A binder for this site on RsfS, the ribosomal silencing factor from Bacteroidota, faces a mixed chemical problem. Aromatic and aliphatic side chains from strands, helices and loops lie among charged and polar groups, and covering the greasy parts risks cutting the polar ones off from water.

The target sequence is: MITHDLRVMADAMLDKKAQNVIDIDLRPLGTAITDHFMICNADSTTNVNAIADNVIKMMREEGRKPIRTQGMENNFWIILDYGDIVAHIFLTEYREFYRLEDLWADAPHKEYKPRRVPKTKKTVTDAE

The starting binder is a nanobody: EVQLVESGGGLVQAGGSLRLSCAASGFTFGSPYEGWYRQAPGKQRVVVASIYITGFTQYSNSVKGRFTISRDNAKNTVYLQMNSLKPEDTAVYYCAKAVVIVVGGKGRVYLYWGQGTQVTVSS

Residues are numbered sequentially along each chain, not by an antibody scheme. All structures and effects on binding are computed judgments from a model of the interface, not measurements. Each variant is built on and compared with the baseline, the best design so far.

What does F to N at position 56 do? In CDR2, the binder's F56 lies against target strand residues Q70, I79, D81 and V86, and its backbone hydrogen bonds to Q70.

Prediction: Binding is much weaker, and the starting design remains the baseline. The variant cannot be placed reliably on the target. A small polar amide probably cannot replace the ring's broad nonpolar surface.

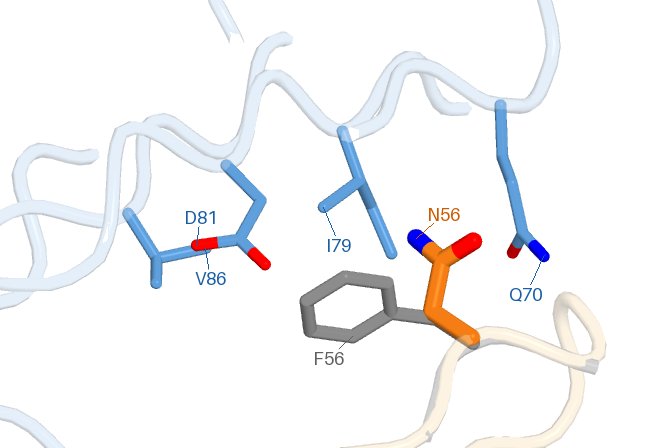
F to N at position 56, overlaid on the baseline pose, with the old side chain gray, the new one orange, and target Q70, I79, D81 and V86 blue. The close-ups each come from a single predicted structure, whose polar contacts are dashed; the description keeps to bonds found in a majority of the models.

How does S to I at position 50 fare? This CDR2 serine only grazes I33 in a target loop.

Prediction: The mutation is deleterious and is dropped. No dependable pose emerges, so contacts cannot explain the result, though isoleucine may be too bulky here.

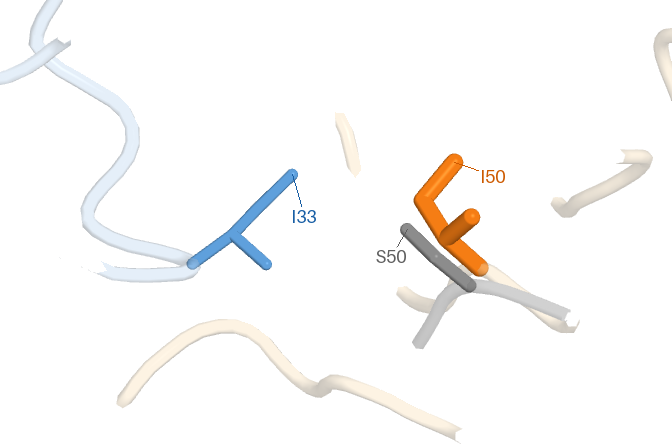
S to I at position 50, beside target I33.

What follows from F to Q at position 56? A longer amide than asparagine now replaces the ring that covers target Q70, I79, D81 and V86.

Prediction: The complex is greatly destabilized, so the binder keeps F56. The pose is again uncertain, and extra reach apparently does not make up for the missing ring.

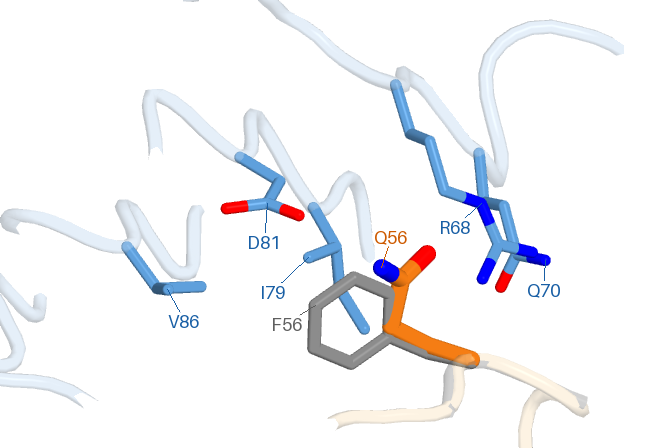
F to Q at position 56, overlaid on the baseline pose, with target R68, Q70, I79, D81 and V86.

What happens with Y to G at position 33? This CDR1 tyrosine rests on L103 in a target helix.

Prediction: The change is severely damaging and is set aside. The model finds no convincing arrangement of the two proteins. Glycine removes the side chain and loosens the backbone, and either could be responsible.

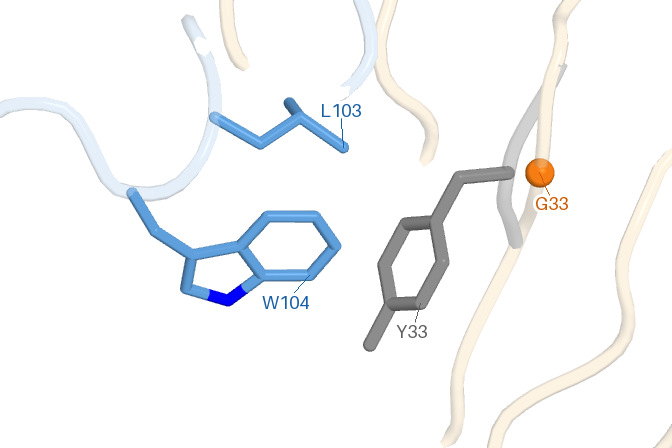
Y to G at position 33, overlaid on the baseline pose, with target L103 and W104.

What is the effect of Y to F at position 52? The CDR2 tyrosine sits among target W77, L100 and W104, and the mutation removes only its hydroxyl.

Prediction: Binding is much stronger, and F52 enters the baseline. The ring still meets target W77 and L100, and now touches F37 and H88 in place of W104. This largely nonpolar hollow probably suits a ring that has no hydroxyl to strip of water.

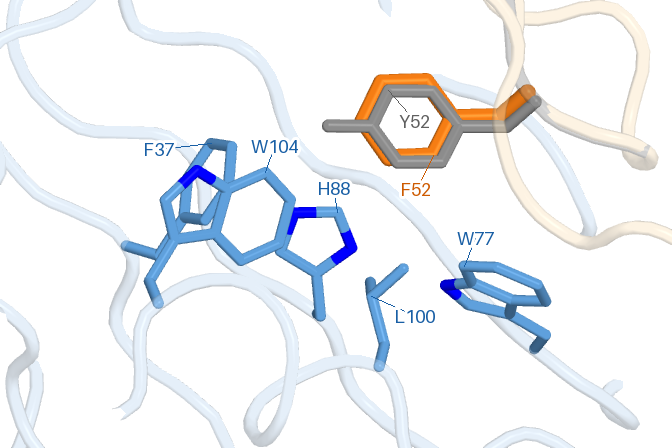
Y to F at position 52, among target F37, W77, H88, L100 and W104.

How does the complex respond to Y to R at position 33? In the new baseline, this binder tyrosine contacts both L103 and W104 of the target.

Prediction: Arginine is highly deleterious, and Y33 stays. There is no trustworthy pose to inspect. Since both glycine and a long charged side chain fare badly, the target's leucine and tryptophan seem to favor an aromatic partner.

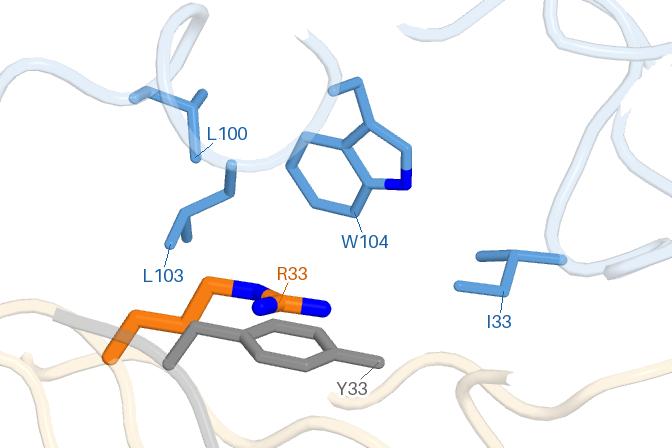
Y to R at position 33, with target I33, L100, L103 and W104.

What comes of P to G at position 32? This CDR1 proline leans on Y98 in a target helix.

Prediction: Binding is far weaker, leaving the baseline unchanged. The binder's placement becomes uncertain. Proline supplies a compact nonpolar surface and restricts the backbone, so glycine may cost both a contact and the loop's shape.

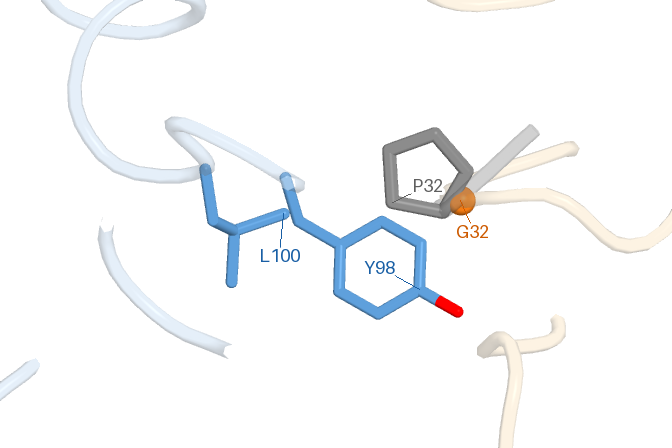
P to G at position 32, overlaid on the baseline pose, with target Y98 and L100.

What does V to S at position 109 do? In CDR3, the valine touches target R99 and L103.

Prediction: The mutation is advantageous, and S109 is carried forward with F52. Serine keeps both contacts, hydrogen bonds to the backbone of target Y98, and uses its own backbone to bond with target D102. Elsewhere, binder P32 reaches target W77, binder Q44 bonds to the backbone of target L29, and binder R108 forms a salt bridge with target D102. A small hydroxyl plausibly suits the exposed backbone here, although the other new contacts may contribute.

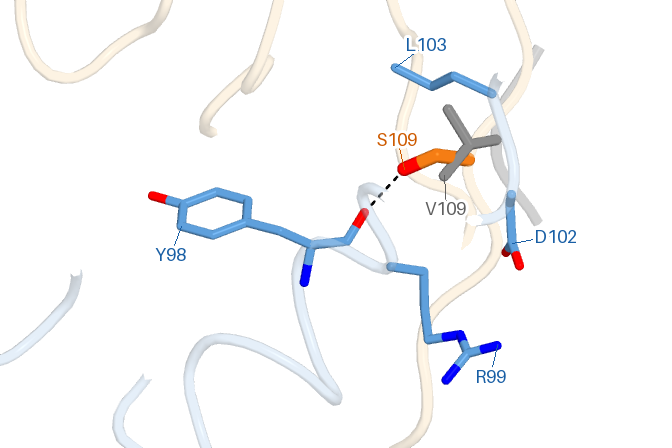
V to S at position 109, with target Y98, R99, D102 and L103.

How does V to P at position 100 compare? This CDR3 valine lies against the rings of target F97 and Y98.

Prediction: The swap is neutral and is not adopted. Proline meets the same rings, probably offering a similar nonpolar surface. Binder V47 loses target T31, binder S109 loses target L103, and the salt bridge from binder R108 disappears, suggesting that none of these is essential.

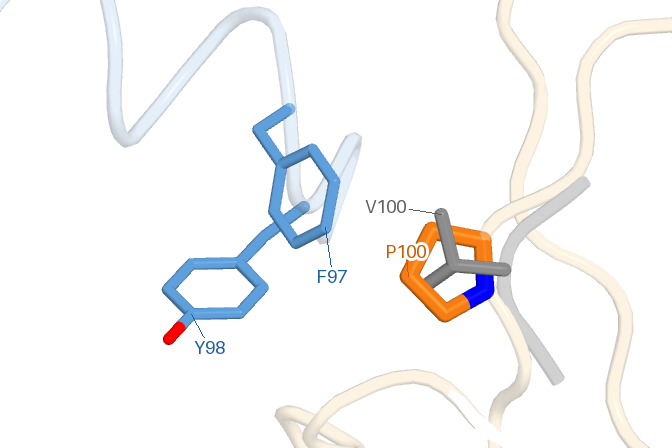
V to P at position 100, against target F97 and Y98.

What happens when S to T at position 50 is paired with Y to N at position 110? The CDR2 serine skims target I33, and the CDR3 tyrosine has only marginal contact with target L103.

Prediction: The pair is tolerated, with no clear gain, so the baseline stands. Both new residues remain peripheral, and the salt bridge between binder R108 and target D102 is lost. Threonine, being closer to serine in size and polarity, may fit where isoleucine does not.

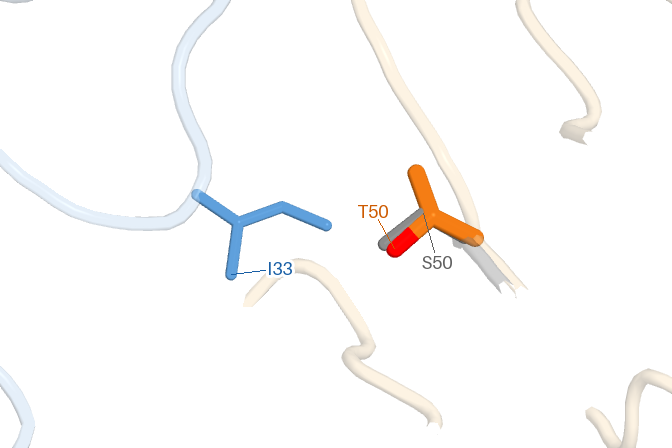
S to T at position 50, beside target I33.

What is the effect of P to Y at position 32? The binder's proline now contacts target W77 as well as Y98.

Prediction: Tyrosine destabilizes the complex, and P32 is retained. The new ring keeps both partners, adds target L100 and L103, and hydrogen bonds to the backbone of Y98. However, binder F52 loses target L100, and binder R108 loses its salt bridge. More contacts at one position need not help: tyrosine may compete with F52 and, like glycine, lacks proline's backbone restraint.

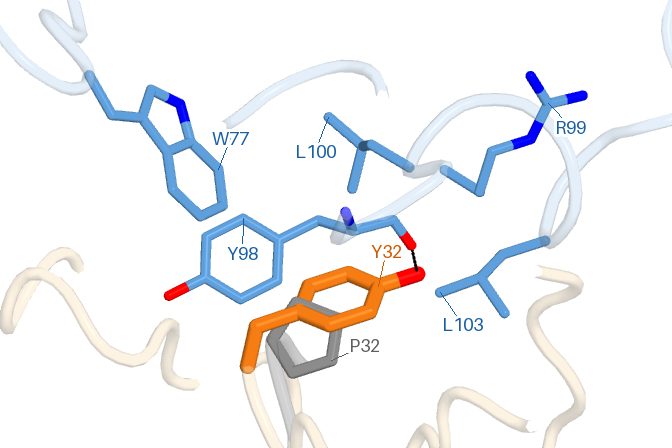
P to Y at position 32, with target W77, Y98, R99, L100 and L103.

What follows from Y to F at position 59? This CDR2 tyrosine just brushes target I33.

Prediction: Binding is essentially unchanged, and Y59 remains. Phenylalanine makes the same faint contact. Unlike at position 52, removing a hydroxyl seems to matter little at the rim of the interface.

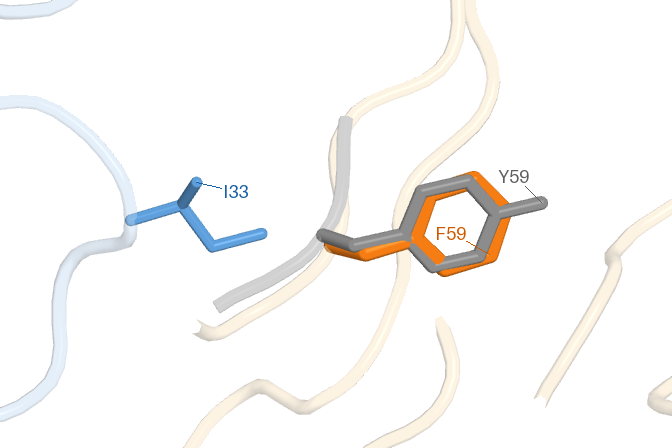
Y to F at position 59, beside target I33.

How does F to S at position 56 fare? In the current baseline, the binder's ring spans target R68, Q70, I79, D81 and V86, and its backbone bonds to Q70.

Prediction: The mutation is strongly damaging and is discarded. Serine touches only target I79. Hydrogen bonds from binder Q44, T54 and T57 to target L29, Q70 and R68, respectively, also vanish, although binder F52 gains target F37 and I79. The ring at position 56 probably helps seat its CDR2 neighbors against the strands.

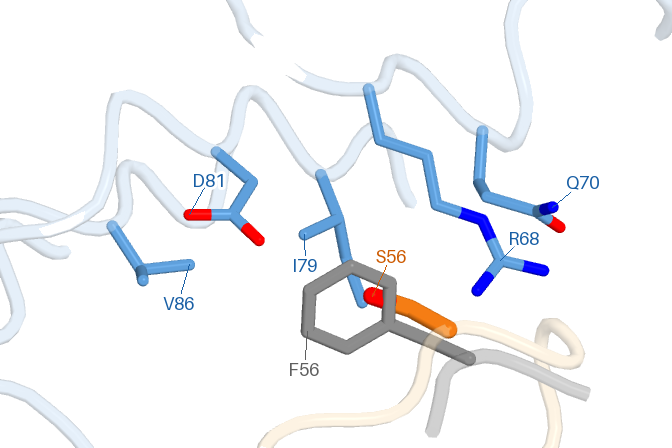
F to S at position 56, with target R68, Q70, I79, D81 and V86.

What does F to Q at position 56 do now that the binder carries F52 and S109? The ring being replaced covers the same target patch of R68, Q70, I79, D81 and V86.

Prediction: Binding is again far weaker, and F56 stays. Glutamine reaches target R68, Q70 and I79 but misses D81 and V86. Binder T54 loses its hydrogen bond to target Q70, while binder F52 picks up target I79. A flexible polar chain appears to be a poor substitute for a flat hydrophobic face in either background.

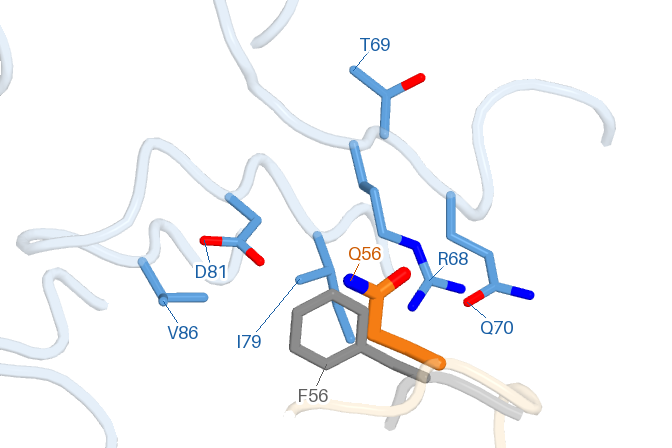
F to Q at position 56, with target R68, T69, Q70, I79, D81 and V86.

What comes of combining F to Y at position 29 with G to S at position 107? The CDR1 phenylalanine rests on target F97, and the CDR3 glycine shares a backbone-to-backbone hydrogen bond with target E96.

Prediction: Together the mutations are beneficial, and both join the baseline. Binder Y29 stays on target F97. Binder S107 trades the E96 bond for one to the backbone of F97 and also nestles against that residue, while binder F52 regains target F37. Closer engagement of F97 may explain the gain, but neither mutation can be credited alone.

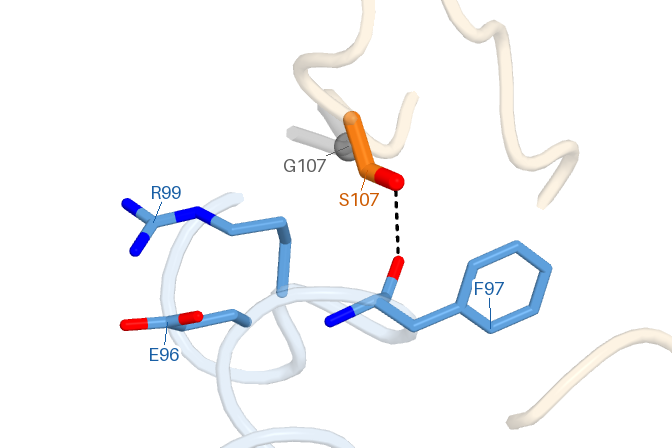
G to S at position 107, with target E96, F97 and R99.

How does the complex respond to A to G at position 98 together with V to P at position 100? In CDR3, the alanine contacts target L103, and the valine contacts target F97 and Y98.

Prediction: The combination is neutral, and neither mutation is kept. Glycine scarcely reaches target L103, and proline holds only F97. These thinner contacts seem affordable, perhaps because other binder residues cover the same side chains.

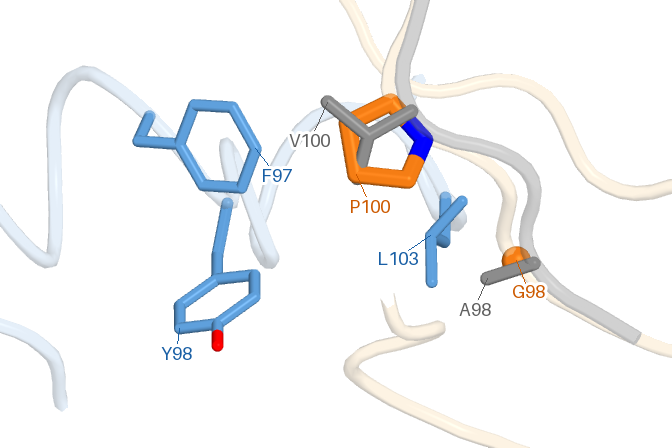
A to G at position 98 and V to P at position 100, with target F97, Y98 and L103.

What happens with Q to L at position 58 plus Y to V at position 59? In CDR2, the glutamine lies against target I33, which the tyrosine only grazes.

Prediction: The pair is tolerated but brings no clear advantage, so the baseline holds. Leucine touches target I33, F37 and V86, and valine skims A32 and I33. Binder F52 loses target F37, and binder F56 loses target V86 and its backbone bond to Q70, while binder T54 gains such a bond. Leucine may simply take over surface that its neighbors already cover.

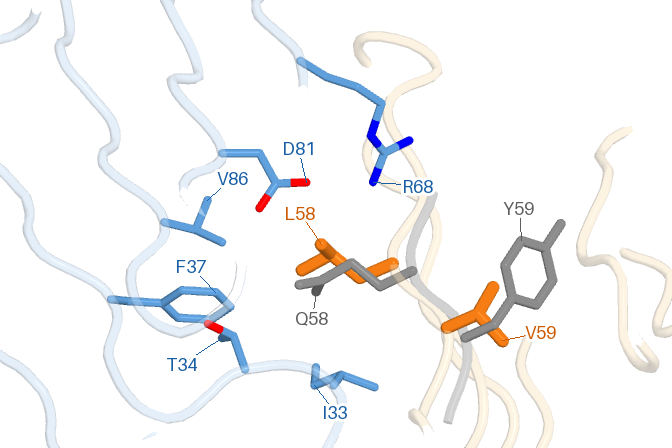
Q to L at position 58 and Y to V at position 59, with target I33, T34, F37, R68, D81 and V86.

The best design overall carries F to Y at position 29, Y to F at position 52, G to S at position 107 and V to S at position 109. Its predicted binding is much stronger than that of the starting nanobody, and its interface is modelled with confidence.

Its sequence is: EVQLVESGGGLVQAGGSLRLSCAASGFTYGSPYEGWYRQAPGKQRVVVASIFITGFTQYSNSVKGRFTISRDNAKNTVYLQMNSLKPEDTAVYYCAKAVVIVVGGKSRSYLYWGQGTQVTVSS

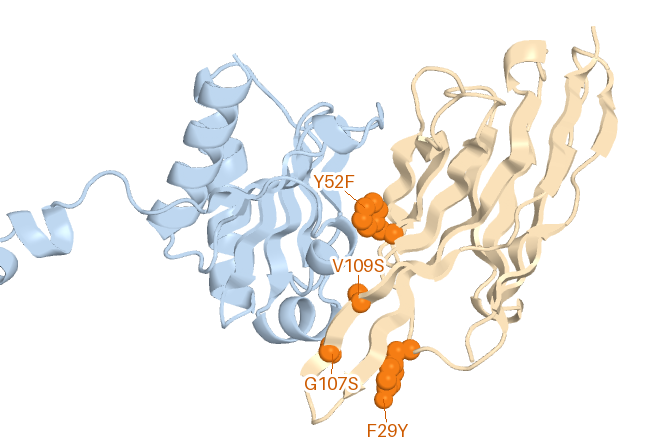
The whole final complex, with the target pale blue, the binder pale orange, and side chains that differ from the start as orange spheres.

For this target, the predictions favor an aromatic core with small polar residues beside it. In CDR2, that means phenylalanine at position 52, among target F37, W77, H88 and L100, and phenylalanine at position 56, across the strands around target I79 and V86. Binder T54 and T57 flank the latter with hydrogen bonds to target Q70 and R68. In CDR1, the favored residues are proline at position 32, against target W77 and Y98, and tyrosine at position 33, against target L103 and W104. In CDR3, serine at position 109 suits the target backbone at Y98, and serine at position 107, favored in combination with binder Y29, bonds to the backbone at F97.

The predictions argue against polar replacements at position 56, a ring hydroxyl at 52, glycine or arginine at 33, glycine or tyrosine at 32, and isoleucine at 50. Binder positions 58, 59, 98, 100 and 110 accept the mutations tried without predicted gain, and new contacts appear to offer little when they displace those of the core rings.